Student: The target is a carrier domain-containing protein from Pseudomonadota: MTENKAIWQQTVALIEPFNKKAVPLTEETSFATGLEWDSLTVMDFVAAVEDEFDISISMNLQAEIETVGQLVAVIEKLVNEK

The starting binder is this nanobody: EVQLVESGGGLVQPGGSLTLSCAASGFTFSIAYMAWYRQAPGKKRELVAGILLKSLTDYADSVKGRFTISRDNAKNSVYLQMNSLRAEDTAVYYCAADVSVGYYSGDNALYWGQGTLVTVSS

Structure prediction before any mutation:
Amino acid sequence: MTENKAIWQQTVALIEPFNKKAVPLTEETSFATGLEWDSLTVMDFVAAVEDEFDISISMNLQAEIETVGQLVAVIEKLVNEK
Amino acid sequence: EVQLVESGGGLVQPGGSLTLSCAASGFTFSIAYMAWYRQAPGKKRELVAGILLKSLTDYADSVKGRFTISRDNAKNSVYLQMNSLRAEDTAVYYCAADVSVGYYSGDNALYWGQGTLVTVSS
């Protein structure tokens, strides 16, 4: 099992408790428009991601992340830098 | 089909500047880690600079402060601005894309362009 596949599976697992509308998840799925998350949900989710992967995602970087695929790519980068 | 096409290489004097460009197609560019590598004769290919999204950048110590990587997602392009060029910067420069996000991998789907030659010489 590759590291990238594991990160995708872990990230999807973290999304699913918040995926109330059961939106199909692809790398192009937007958190704001696709999943329709409000700011509180985003804050809770980011905290869960940071805890799960033991990483810190800066505010500037959070502002650049729009889709699930972008988040997974950032997680992979930050995990591999530790 | 993934394609990476480099351009902008050439002959330049020490202290000079060049801008390399890489046009990408065949994958979701906005989620890819894009990078420039270089290989001088008799040496291993080495990372020069990499970029994820707009701001998450990496640079080899030998080029920090002289080279700047950037990307334009609307044009599916990544750039390397090379300033204060030195003879030791002479190499074939390769655009690379790491497209291993999400679901499947034979580890990582790493793609390479054919390279563009940069020669820094008096």

Where do they meet?

Tutor: The binder's CDR2 lies against target Leu61, Glu64, Ile65, Gln70, Ala73, Val74 and Lys77. CDR1 meets target Gly69, Gln70 and Lys77, and CDR3 reaches Asn4. Numbering runs sequentially along each chain, without an antibody scheme. All structures and outcomes here are computed predictions, unverified by measurement.

Student: I'm thinking about L53N, S55D and G102L for the binder. Worth it?

Tutor: Probably not; binding is predicted to fall sharply. No reliable pose emerges, so explanations are inferences. Binder Asn53 replaces a leucine nestled against target Ile65 and Val74, and Asp55 puts an acid where serine hydrogen-bonds to target Glu64.

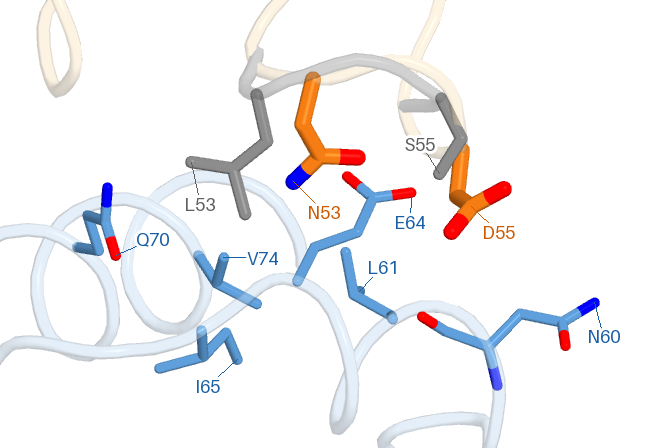
L53N and S55D overlaid on the earlier pose near target Glu64, Ile65 and Val74, with old side chains gray, new ones orange and target residues blue. In every panel, a dashed line is a polar contact in that particular model; some don't hold up in repeat predictions, and the text doesn't count them.

Student: Would you expect I31V, L56T and S100G to destabilise the complex?

Tutor: Yes, it is likely destabilised. Binder Val31 keeps isoleucine's contacts, and Gly100 hydrogen-bonds to target Asn4 through its backbone. The smaller, more polar Thr56 loses target Leu61, a plausible cause.

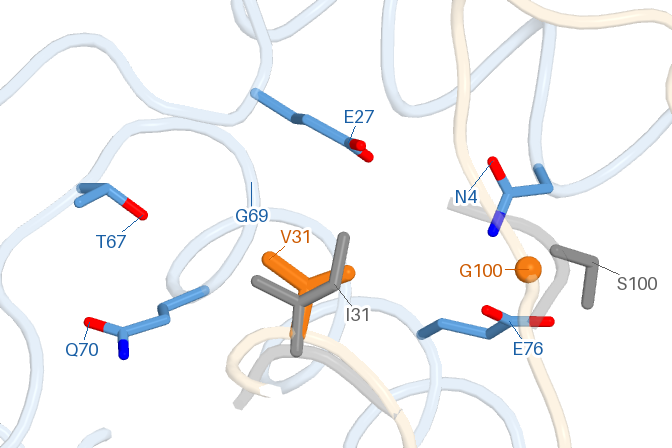
I31V and S100G with target Asn4, Gly69 and Gln70.

Student: Do L53Y, S100Q and G106Y bring stronger binding?

Tutor: No, predicted binding weakens greatly, with no dependable pose. Tyrosine may be too bulky for binder Leu53's place against target Ile65 and Val74, though any of these replacements could be responsible.

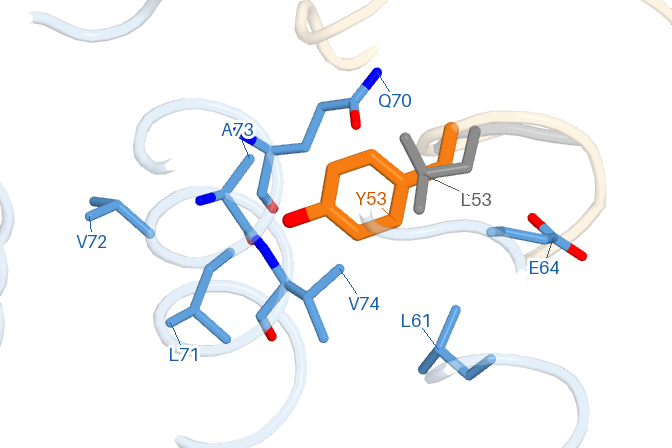
L53Y overlaid on the earlier pose near target Glu64, Gln70 and Val74.

Student: Are S55H, D58K and D107H worth making?

Tutor: Probably not; a large loss is predicted, and the pose is uncertain. Binder Asp58 forms a salt bridge with target Lys77, which lysine would presumably repel. Ser55's hydroxyl, a partner for target Glu64, also goes.

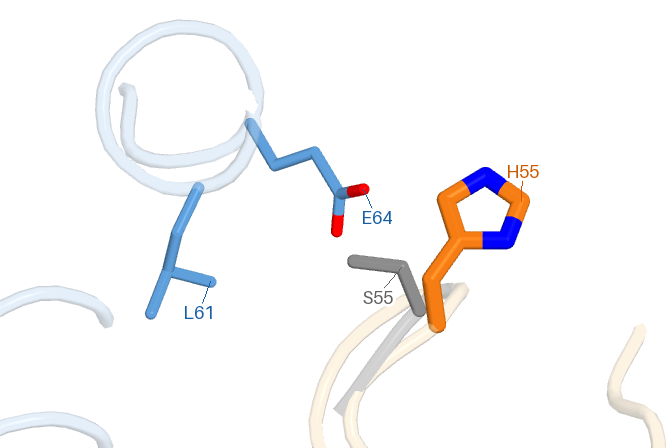
S55H with target Leu61 and Glu64.

Student: Would K54P destabilise the complex?

Tutor: No, it is likely stabilised, making this the working design. In CDR2, Pro54 rests against target Glu64, replacing lysine's backbone hydrogen bond. Binder Leu53 gains target Leu61 but loses Gln70 and Val74, and binder Leu52 loses Lys77. The contacts alone don't explain the gain; proline may stiffen the loop in a useful shape.

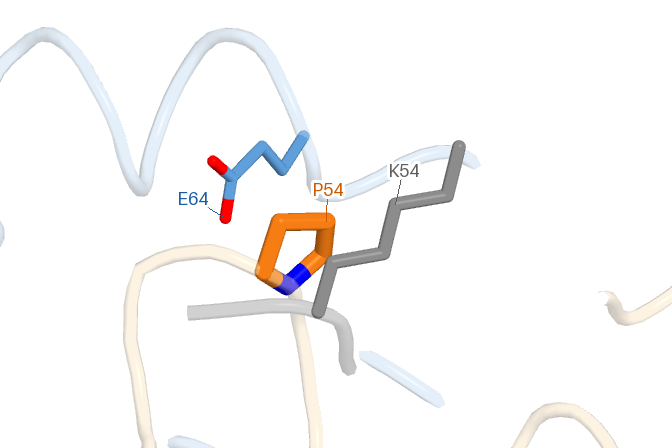
K54P beside target Glu64.

Student: Do S30E, I31D and S105Y improve on the working design?

Tutor: No, modelled binding is far weaker, without a settled pose. Binder Ile31 now touches target Glu27, so adding acids to CDR1 may cause repulsion. Tyr105 in CDR3 might also crowd the target.

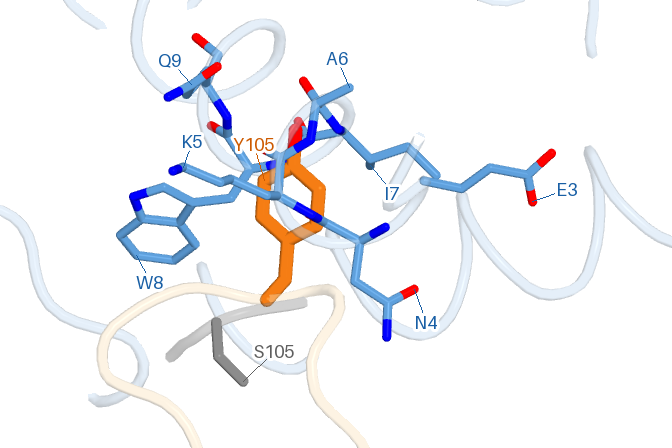
S105Y overlaid on the earlier pose near target Asn4, Lys5 and Trp8.

Student: What about I31S, Y103L and N108R? Worth it?

Tutor: Probably, yes. A gain is predicted, and all three carry forward. In CDR3, Arg108 trades a hydrogen bond to target Asn4 for a salt bridge with Glu76. Binder Ser31 and Leu103 lose target Glu27 but keep their other partners, while binder Thr28 gains packing against Glu27, and Tyr104 against Gln9. The charge pairing plausibly helps, but its effect isn't isolated.

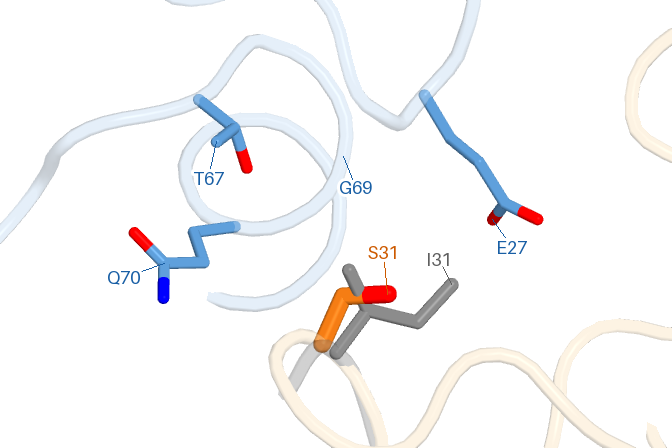
I31S with target Glu27, Gly69 and Gln70.

Student: Would you expect L52I, S100M and Y104L to destabilise the complex?

Tutor: Yes, likely severely, and no trustworthy pose appears. Binder Leu52 sits against target Ala73 and Val74, where isoleucine's branch near the backbone may fit poorly. Binder Tyr104 also gives up its ring beside target Trp8.

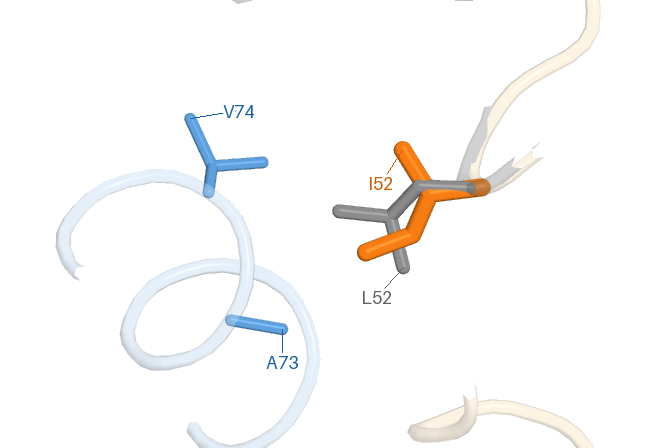
L52I overlaid on the earlier pose beside target Ala73 and Val74.

Student: Do S31A, D58F and R108Y strengthen binding?

Tutor: No, predicted binding weakens. The binder adopts a different pose, with Phe58 against target Leu61, Glu64 and Gln70, and Tyr108 against target Ser56 and Ser58. That packing apparently cannot repay the lost salt bridges to target Lys77 and Glu76.

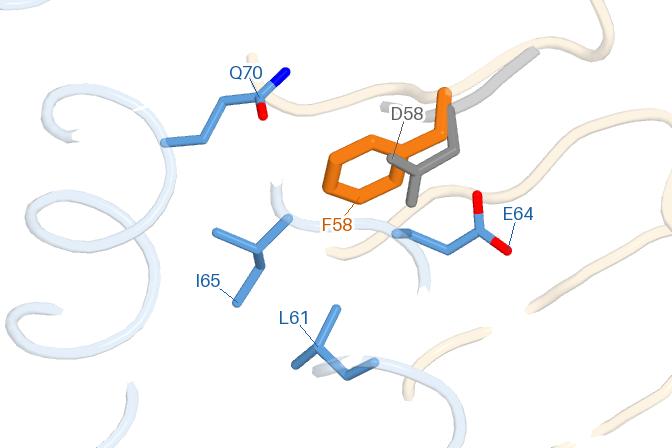
D58F near target Leu61, Glu64 and Gln70, with the old binder overlaid on the new pose.

Student: Are T28E, S105F and R108F worthwhile?

Tutor: Probably not; binding is predicted to drop steeply, and the pose is unresolved. Binder Thr28 hydrogen-bonds to target Glu27, which another glutamate could repel, and Phe108 has no charge to pair with target Glu76.

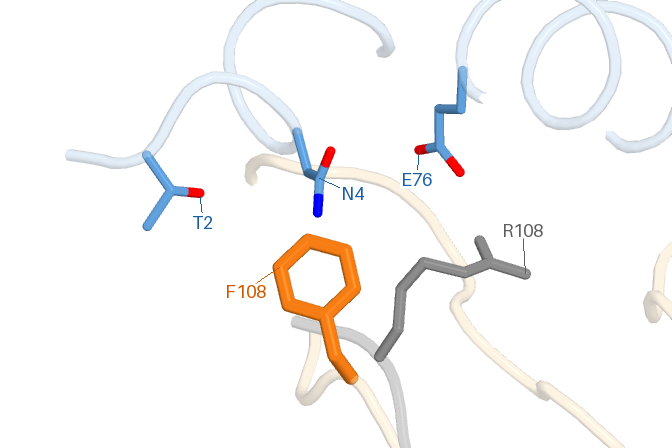
R108F overlaid on the earlier pose near target Asn4 and Glu76.

Student: Would S31I, L103E and R108D destabilise the complex?

Tutor: Yes, that is likely. Binder Ile31 regains target Glu27, but Glu103 and Tyr104 lose target Trp8, and Asp108 loses the bridge to Glu76. New packing by binder Val101 on target Gly69 and Val72 seems insufficient compensation.

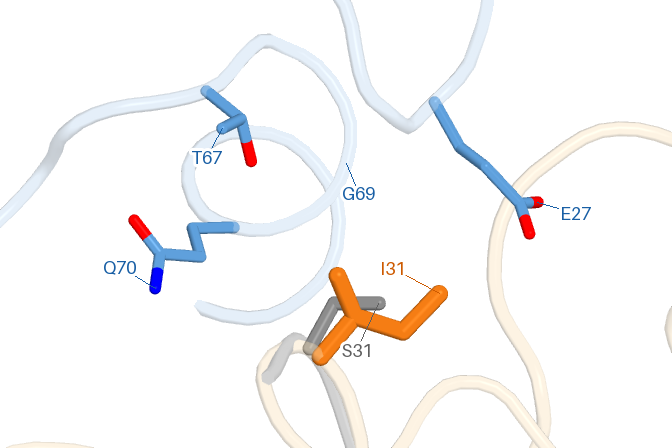
S31I with target Glu27, Gly69 and Gln70.

Student: Do L103S, Y104F and D107E give stronger binding?

Tutor: No, computed binding weakens. Binder Ser103 only grazes target Trp8, and Phe104 keeps Trp8 but loses Gln9. Position 107 has no lasting contact either way, so reduced CDR3 packing is the likelier cause.

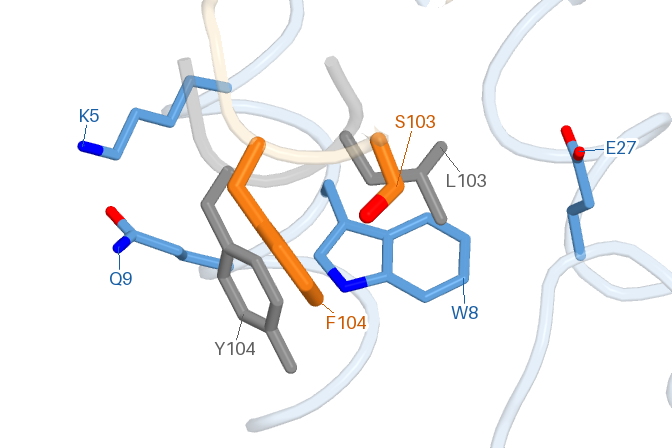
Y104F and L103S with target Trp8 and Gln9.

Student: I'm considering S55V, L103V and S105G. Worth it?

Tutor: Probably not; a large fall is predicted. Binder Val55 keeps the backbone hydrogen bond to target Glu64 but lacks a hydroxyl for the side-chain one. The shorter Val103 loses target Trp8. Both losses may matter.

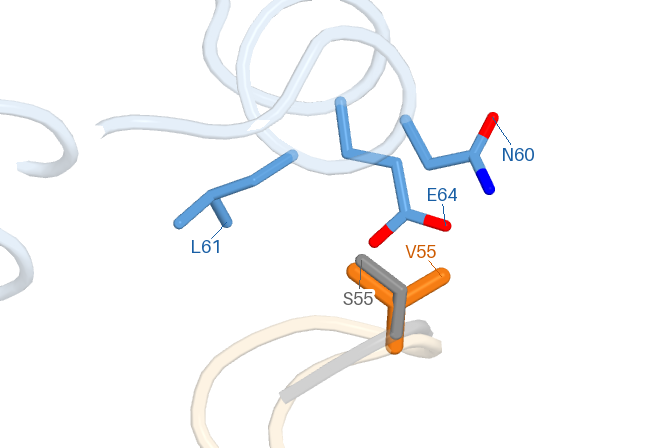
S55V with target Leu61 and Glu64.

Student: Would you expect S100M, Y104L and L110D to destabilise the complex?

Tutor: No, it is likely stabilised, and this becomes the working design. Binder Met100 reaches target Glu27 and Val72, where serine has no stable contact. Leu104 keeps target Gln9 but loses Trp8, and Asp110 stays off the interface. Methionine's flexible, nonpolar reach may explain the gain. S100M and Y104L also appear in the much poorer design with L52I, casting suspicion on that replacement.

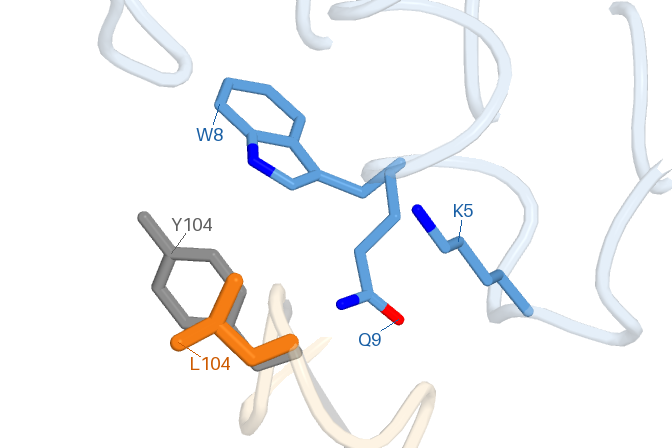
Y104L with target Lys5, Trp8 and Gln9.

Student: Does P54Y bring stronger binding than the working design's?

Tutor: No, predicted binding weakens. Binder Tyr54 makes a backbone hydrogen bond to target Glu64, as lysine does, in place of proline's packing. Binder Tyr33 also loses target Lys77, though other contacts appear. Proline outdoing both residues suggests that loop shape matters here.

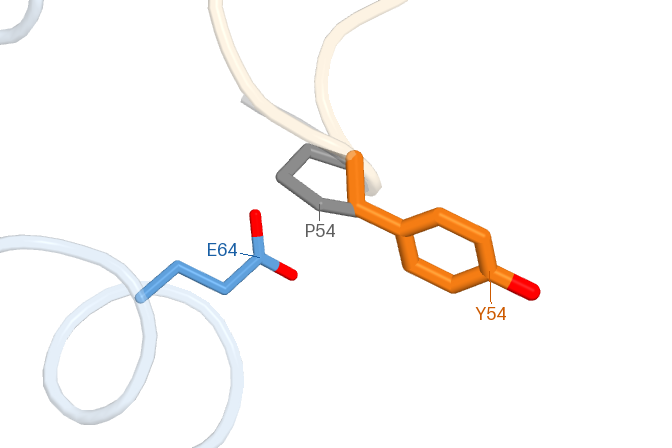
P54Y beside target Glu64.

Student: Are S31T, M100W and G106Y worth making?

Tutor: Probably not; binding is predicted to fall greatly. Binder Thr31 lacks the hydrogen bond Ser31 now makes to target Glu27, and Trp100 swaps Glu27 for Asn4 while keeping Val72. Binder Tyr106 adds contacts with target Lys5 and Trp8, but losing glycine may strain CDR3.

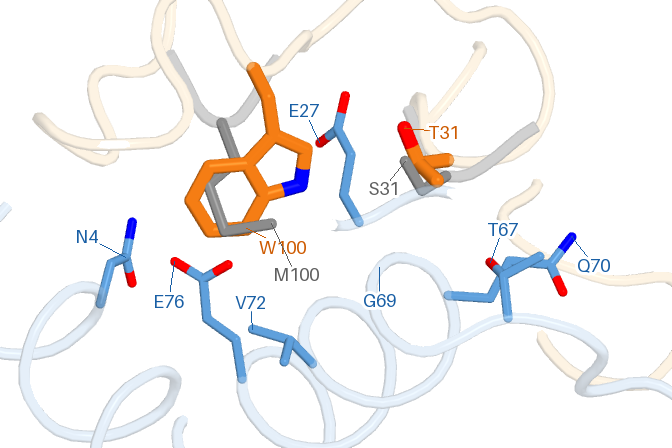
S31T and M100W with target Asn4, Glu27 and Val72.

Student: Which design is best overall?

Tutor: The one carrying I31S, K54P, S100M, Y103L, Y104L, N108R and L110D. It has a confidently modelled interface and is predicted to bind far better than the start: EVQLVESGGGLVQPGGSLTLSCAASGFTFSSAYMAWYRQAPGKKRELVAGILLPSLTDYADSVKGRFTISRDNAKNSVYLQMNSLRAEDTAVYYCAADVMVGLLSGDRADYWGQGTLVTVSS

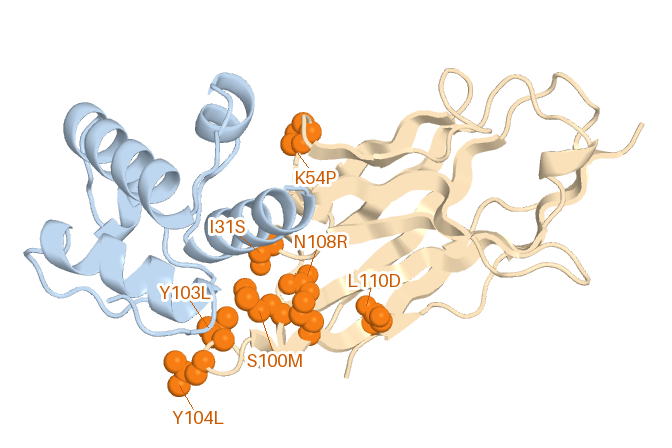
The whole final complex, target pale blue and binder pale orange, with side chains that differ from the start as orange spheres.

Student: So what does this target want from a binder?

Tutor: In CDR2, the predictions favor leucines at 52, 53 and 56 over the target's nonpolar Leu61, Ile65, Ala73 and Val74, with binder Pro54 and the small hydrogen-bonding Ser55 at target Glu64. They favor complementary charges: binder Asp58 facing target Lys77, and binder Arg108 facing target Glu76. In CDR3, nonpolar Met100, Leu103 and Leu104 reach target Val72, Trp8 and Gln9, while CDR1's small, polar Thr28 and Ser31 suit target Glu27.

They disfavor acids near the target's glutamates, broken salt bridges, shorter side chains at binder position 103 and reshaped CDR2 leucines. Only position 54 is changed on its own, so the other preferences are inferred from grouped replacements.